Substitutions in a nanobody against an Acinetobacter head-tail connector protein

Target, the Acinetobacter head-tail connector protein: MAINALEVVSLELARLQCAVDEGDFDPLLQHYIEAALDYCLNQIDDPEINSVEKVPRQIKQSMLLLIAEWFKNRESTIDGAALEIPNGVKTMLMQCRNWYGGELPEV

Starting nanobody, numbered sequentially rather than by an antibody scheme: QVQLQESGGGLVQAGGSLRLSCAKSGRTYGIKGMGWFRQAPGKEREFVAAIDLSDGSTNYADSVKGRFTILRDKGMNTAYLQMNSLEPEDTAVYYCAALLGYDLKYPIAGFWGQGTQVTVSS

This is the structural model for those sequences.
């Protein structure tokens, strides 16, 4: 279970991505960082990604996009909606999955 | 990938009961909860209920408290929604969602089912 999400995207980087200062949002950002890695690992579904060093950069980029999107829309959960996965992230992870699934990108 | 399959929808008379099931399969790393959402025609999808898969704690929308119960199958990847005292206003497509994170108050729906129709006639 062993990848520490904060080693993939630090809290400092998440603050920069969301344009916030250290402090009040740190627990929420940590929650998003952890959820973002979990989502990306579920989508790639590659058991050989089992340490921080093996996490492809596309996962890091996808995590940053997820964190930003979820932070921007965080008020939706107060109104009974769930935070969701943006289509651009789904597309990026699908392209990454095809690459690690043994197929070269066309082009 | 995570796959979700809903079942149990159908037509029922007002005051009746119905039980929905959602089976989660595939790689389920990082899934902390399961939830039910619904969408009536012309309306946005709205939260109904959620359950923490580890400790069984639950959260409900005010509109369904006391009438609906969310349950999980211990050791299996299935959530249920027991719906009692159904009203025509409960008519909607009901979607199962796999929830990321550990806090049901701030749900992140990572994965969605295809939906199952519930129709409550008067």
């Amino acid at each position: 279970m062993a990848i520490n999400a904060l080693e993939v995207v630090s809290l400092e980087l998440a603050r920069l991505q969301c344009a916030v200062d250290e402090g009040d949002f740190d627990p929420l950002l940590q929650h998003y960082i952890e959820a973002a890695l979990d989502y990306c690992l579920n989508q790639i579904d590659d058991p050989e990604i089992n340490s921080v060093e093996k996490v492809p950069r596309q996962i890091k980029q996808s995590m940053l996009l997820l964190i930003a999107e979820w932070f921007k829309n965080r008020e939706s959960t107060i109104d009974g909606a769930a935070l969701e996965i943006p289509n651009g992230v789904k597309t990026m992870l699908m392209q990454c999955r095809n690459w690690y699934g043994g197929e070269l990108p066309e082009v | 990938q995570v796959q979700l399959q809903e079942s149990g929808g159908g037509l029922v008379q007002a005051g009746g009961s119905l039980r929905l099931s959602c089976a989660k399969s595939g790689r389920t790393y990082g899934i902390k909860g399961m939830g039910w959402f619904r969408q009536a025609p012309g309306k946005e999808r709205e939260f109904v209920a959620a359950i923490d898969l580890s400790d069984g704690s639950t959260n409900y929308a005010d509109s369904v408290k006391g009438r609906f119960t969310i349950l999980r199958d211990k050791g299996m990847n299935t959530a249920y929604l027991q719906m009692n005292s159904l009203e025509p206003e409960d008519t909607a497509v009901y979607y199962c969602a796999a929830l990321l994170g550990y806090d049901l108050k701030y749900p992140i729906a990572g994965f969605w089912g295809q939906g199952t129709q519930v129709t409550v006639s008067s």

All structures and binding effects described here are computed estimates, and only experiments could confirm them.

The I108V substitution in CDR3 boosted predicted affinity for the target. The isoleucine had rested against target residues H31, Y32, W70 and L83. Valine kept Y32, W70 and L83 but exchanged H31 for A35. Meanwhile, binder Y102 gained contact with target Q30 and a hydrogen bond to the backbone of target H31. The smaller hydrophobic side chain may have let CDR3 settle more closely against the helix carrying these residues. This mutant became the parent.

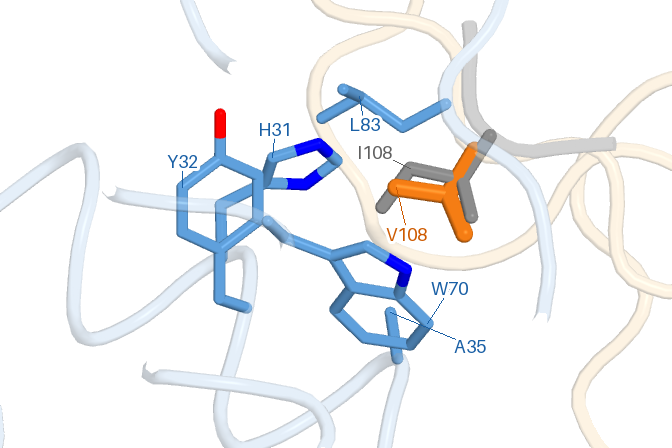
I108V beside target H31, Y32, A35, W70 and L83, with the old side chain in gray, the new one in orange and the target's residues in blue. Each close-up shows one of several predicted models, with close polar atoms joined by dashes; a bond that most other predictions lack is treated as absent in the text.

Upon Y29I/V108R/G110S, the complex was predicted to form far less readily than with the parent, and no reliable binding arrangement emerged. In the parent, Y29 in CDR1 had made a backbone hydrogen bond to target N42, V108 had occupied its largely hydrophobic pocket, and G110 in CDR3 had grazed target Y39 and I85. A long, charged arginine seemed a poor match for that pocket, but this mutant could not separate the three effects.

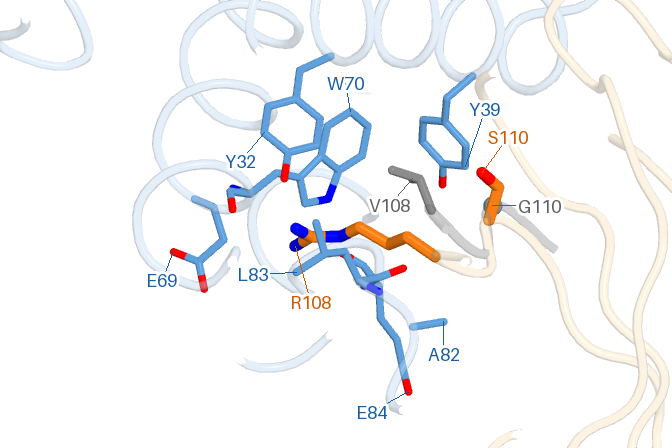
V108R and G110S laid onto the parent's pose, with target Y32, Y39, W70 and L83 among the residues drawn.

In simulations, the L53W mutant bound far less favorably than the parent. Neither leucine nor tryptophan at this CDR2 position held a steady contact with the target. However, binder Y102 lost its hydrogen bonds to the backbone of target P27 and H31, along with its contact with Q30. The effect appeared indirect, and the contacts did not reveal how it reached CDR3.

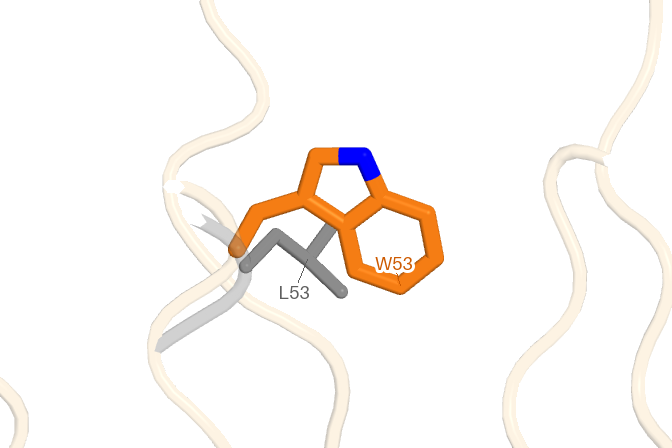
L53W, with no target residue close enough to be drawn.

Given A109Y in CDR3, the binder was expected to bind worse than the parent. A109 had formed a backbone-to-backbone hydrogen bond with L83 in a target loop, whereas tyrosine made no lasting contact. In the binder framework, F47 lost its hydrogen bond and contact with target G80, and F37 shifted from target A82 to G80. Binder Y106 picked up target R74 and I78, evidently without making up the loss. The bulky ring probably displaced the target loop.

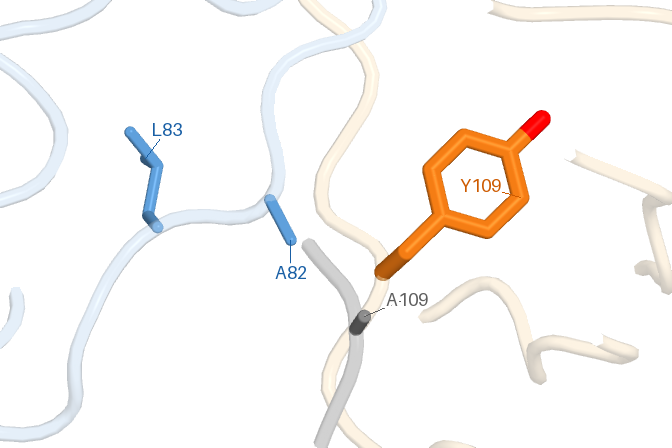
A109Y beside target A82 and L83.

The A109L substitution compromised predicted affinity. Leucine only brushed target A81 and L83, and the backbone bond to L83 was again missing. Binder F37 lost target A82 and binder F47 lost target G80, despite new contacts such as F47 with target I78. Since aromatic and aliphatic replacements did similar damage, size was the likely problem: a small residue here seemed to let the two backbones approach.

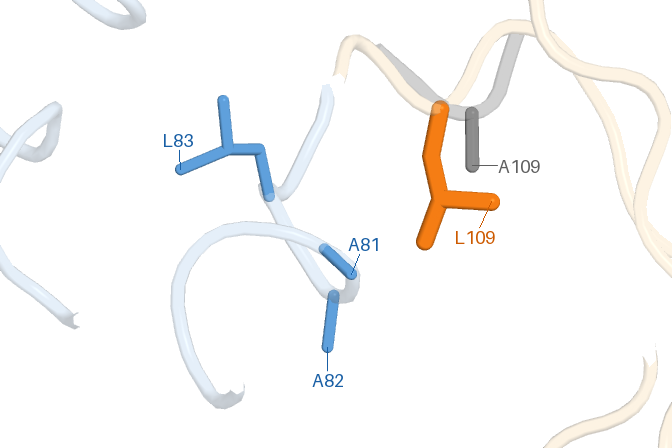
A109L beside target A81, A82 and L83.

Upon Y102Q in CDR3, the modelled complex formed less readily. The tyrosine had lain against target Q30, H31 and E34 and hydrogen-bonded to the backbone of P27 and H31. Glutamine retained only the bond from its own backbone to H31. Although it can also form hydrogen bonds, it presumably lacked the broad, rigid ring needed to cover this part of the helix.

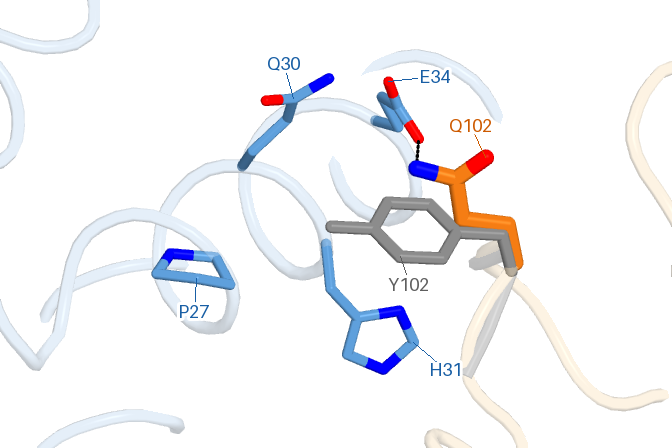
Y102Q beside target P27, Q30, H31 and E34.

The Y29W/G30Y/A109S mutant bound far less favorably than the parent in simulations, which produced no dependable complex. In the parent, Y29 had bonded through its backbone to target N42, G30 had lightly touched target D38, and A109 had paired with the backbone of target L83. Two enlarged CDR1 side chains may have crowded the helix, though the serine could also have contributed.

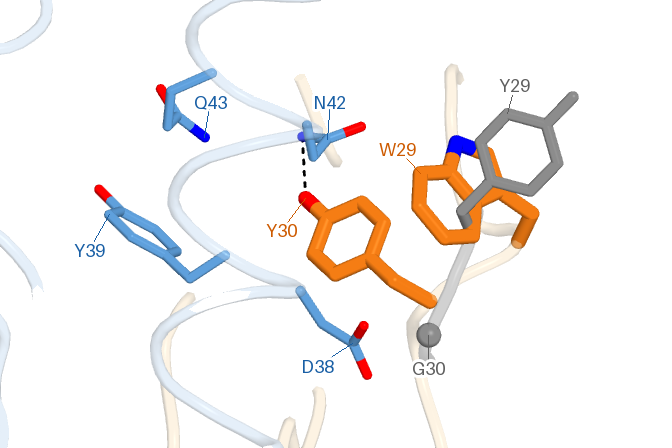
Y29W and G30Y beside target D38, Y39, N42 and Q43.

With G110S alone, the binder was expected to bind far worse, and it could not be placed on the target with confidence. The glycine had sat at the edge of contact with target Y39 and I85. A hydroxyl may have been unwelcome in this largely nonpolar spot, with no suitable hydrogen-bond partner. This substitution could by itself have accounted for the result of Y29I/V108R/G110S.

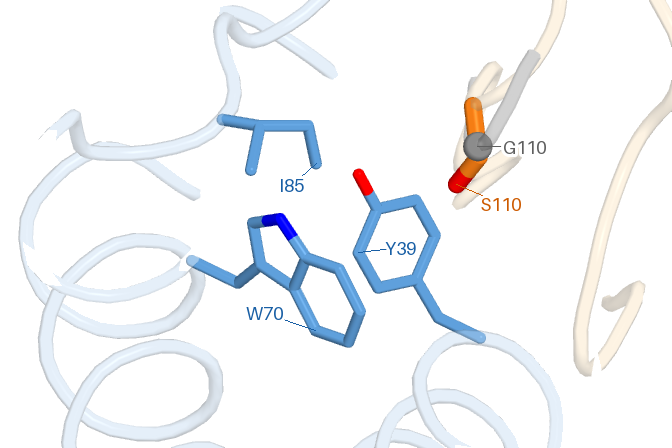
G110S beside target Y39, W70 and I85.

The D103A substitution in CDR3 lowered predicted affinity. The aspartate had leaned on target H31 and hydrogen-bonded to it through the backbone, while alanine kept only a faint contact. Neighboring binder Y102 also lost its bond to target P27 and its contact with Q30. Because backbone bonding suffered from a side-chain change, the aspartate probably helped hold this part of CDR3 in shape.

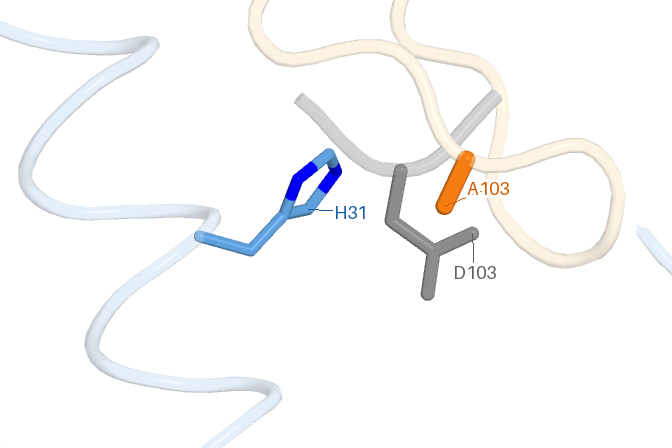
D103A beside target H31.

Upon Y106T in CDR3, the complex was computed to form far less readily, with no credible pose. The tyrosine had covered target L28 while its backbone bonded to target H31. A short, beta-branched threonine could plausibly neither reach L28 nor support the same loop conformation.

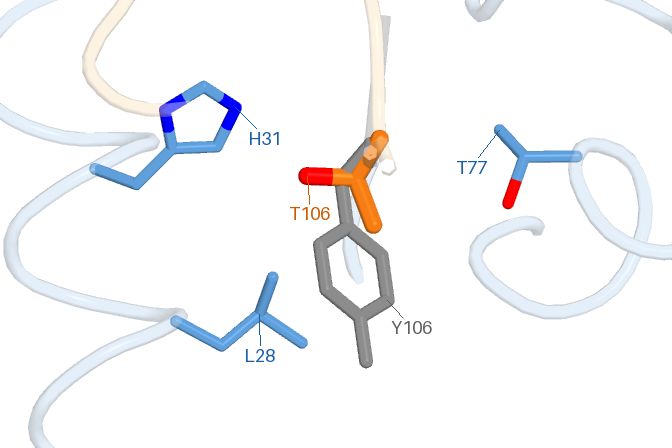
Y106T beside target L28, H31 and T77.

In simulations, the V108K mutant bound far less favorably than the parent and found no well-defined position on the target. Valine had nestled among target Y32, A35, W70 and L83. Lysine would bring a long chain and a positive charge into these mostly nonpolar surroundings, at a likely cost in both fit and lost hydration. The arginine tried here earlier would have faced the same difficulty.

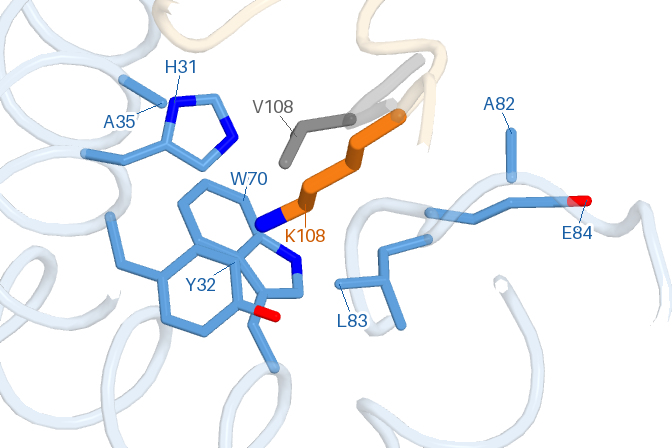
V108K laid onto the parent's pose, with target Y32, A35, W70 and L83 among the residues drawn.

Given L100S/Y106R/P107V, all in CDR3, the binder was expected to bind far worse, and its placement was unresolved. In the parent, L100 had contacted target A35 and Y39, and Y106 had engaged target L28 and H31. P107 had rested on target T77 and A82 and made a backbone bond to L83. The mutant gave up a hydrophobic side chain, an aromatic ring and a backbone restraint together, so no single loss could be blamed.

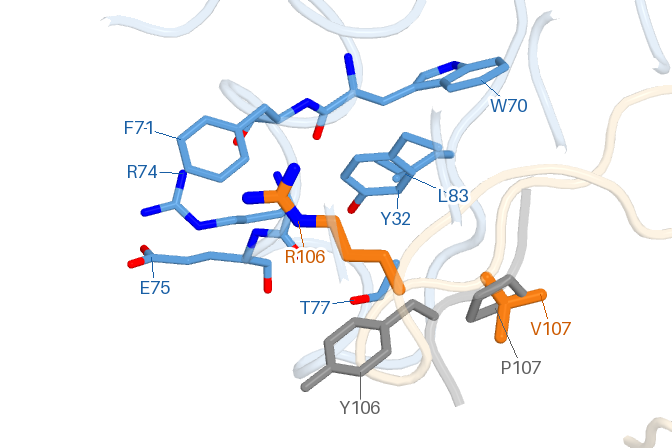
Y106R and P107V laid onto the parent's pose, with target W70, R74, T77 and L83 among the residues drawn.

The K32R/L53W/G110A combination raised predicted affinity. In CDR1, binder K32 had made no steady contact, but arginine formed a salt bridge with target E34. A110 pressed its methyl group against target Y39, which glycine had only skimmed. Position 53 still had no steady partner. Binder L100 added target D38 and binder Y106 added target R74 and I78, while a few contacts were lost, including the bond from binder Q1 to target D45.

The salt bridge and the added nonpolar contact were both plausible sources of the gain, but this mutant isolated neither. L53W had been strongly unfavorable alone, so its presence here was no evidence that it helped. All three substitutions were carried into the new parent.

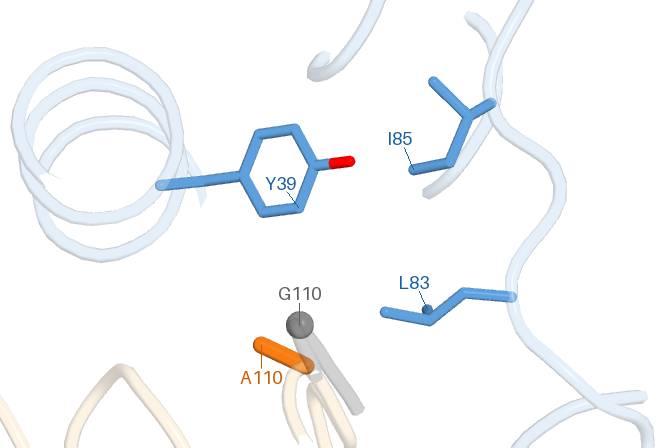
G110A beside target Y39, L83 and I85.

Upon G30L in CDR1, the modelled complex formed far less readily than with that parent. Glycine had only just reached target D38, whereas leucine contacted D38, L41 and N42. The added contacts did not explain the loss. Leucine may have crowded the helix or denied CDR1 a backbone shape open to glycine, and either reading would also fit the earlier mutant containing G30Y.

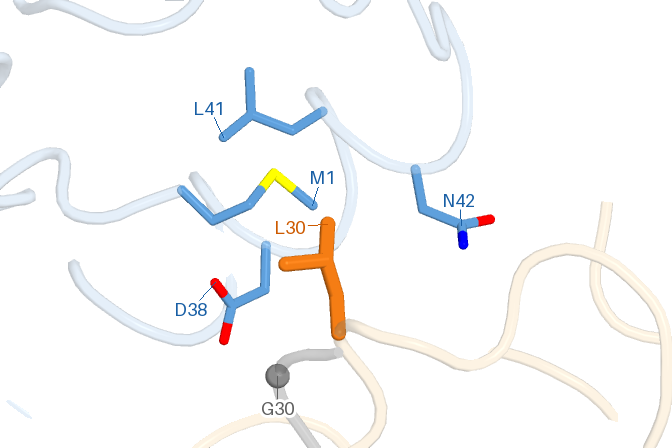
G30L beside target M1, D38, L41 and N42.

The G101F/Y106F/V108T mutant, altered only in CDR3, bound far less favorably in simulations and gave no trustworthy structure of the complex. In the parent, G101 had lain just within reach of target H31 and A35, Y106 had spanned target L28, R74 and I78, and V108 had filled its pocket. Added bulk at 101, a missing hydroxyl at 106 and a new hydroxyl at 108 were all possible causes.

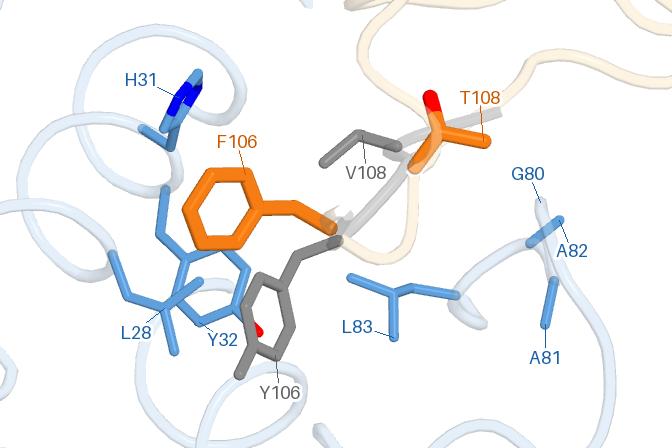
Y106F and V108T, with target L28, H31, Y32 and L83 among the residues drawn.

Given D52S in CDR2, the binder was expected to bind better than the parent. Neither residue made a steady target contact, and no contacts changed elsewhere, so the interface offered no explanation. Removing a negative charge may have helped against an acidic target, or may have altered CDR2 itself. This mutant became the parent.

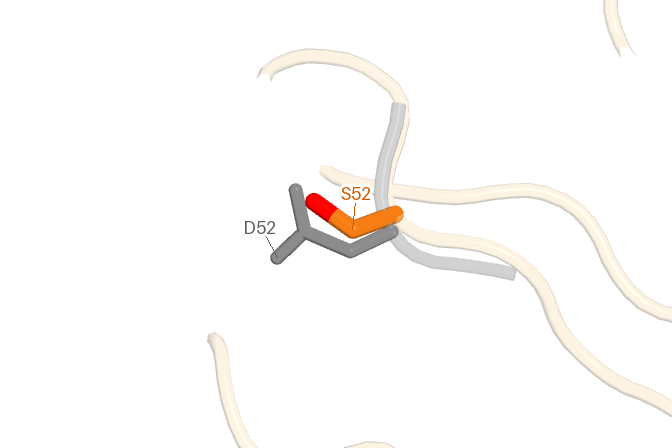
D52S, with no target residue close enough to be drawn.

The A110G reversion reduced predicted affinity. Alanine's firm contact with target Y39 dwindled to a marginal one. The framework contacts also rearranged: binder F47 moved its backbone bond from target D79 to G80, and binder F37 lost G80. This mutant isolated a benefit from the alanine. Together with G110S, it suggested that the site suited a methyl group but not an added hydroxyl. The parent kept A110.

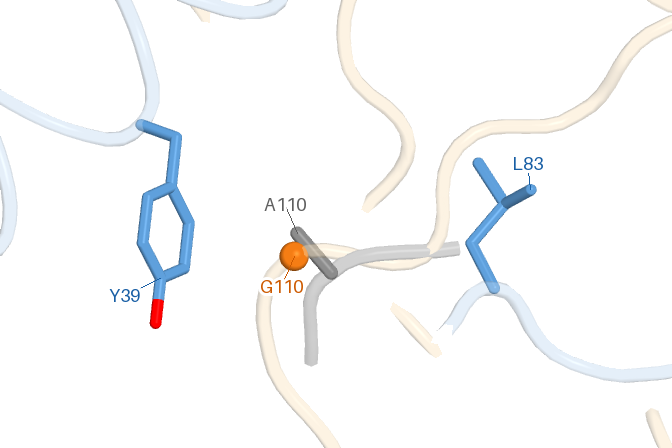
A110G beside target Y39 and L83.

The best design overall carried K32R/D52S/L53W/I108V/G110A. It had a confidently modelled interface and was predicted to bind far better than the starting nanobody.

Final sequence: QVQLQESGGGLVQAGGSLRLSCAKSGRTYGIRGMGWFRQAPGKEREFVAAISWSDGSTNYADSVKGRFTILRDKGMNTAYLQMNSLEPEDTAVYYCAALLGYDLKYPVAAFWGQGTQVTVSS

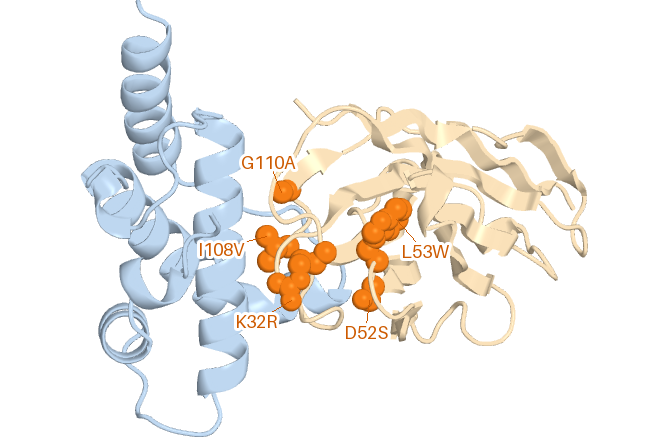
The whole final complex, with the target in pale blue, the binder in pale orange and the side chains that differ from the start as orange spheres.

For this target, the predictions favored a binder whose CDR3 lay closely along the helix from P27 to N42. They preferred a compact hydrophobic valine at binder position 108, among target Y32, A35, W70 and L83, and alanine at 110 against target Y39. Binder Y102, D103 and Y106 gathered around target H31, and replacing each singly was unfavorable. Binder L100 on target A35, D38 and Y39 and the salt bridge from binder R32 to target E34 also featured in the best model, although neither was tested alone. Binder Y29 and F111 met target N42, and framework F37 and F47 held the target around D79 and G80.

The predictions disfavored positive charge at binder position 108, serine at 110, and bulky side chains at 30 or 109, even where these added contacts. In CDR2 they favored serine over aspartate at 52, while tryptophan at 53 appeared acceptable only alongside other substitutions, so positions without a steady target contact could not be assumed neutral.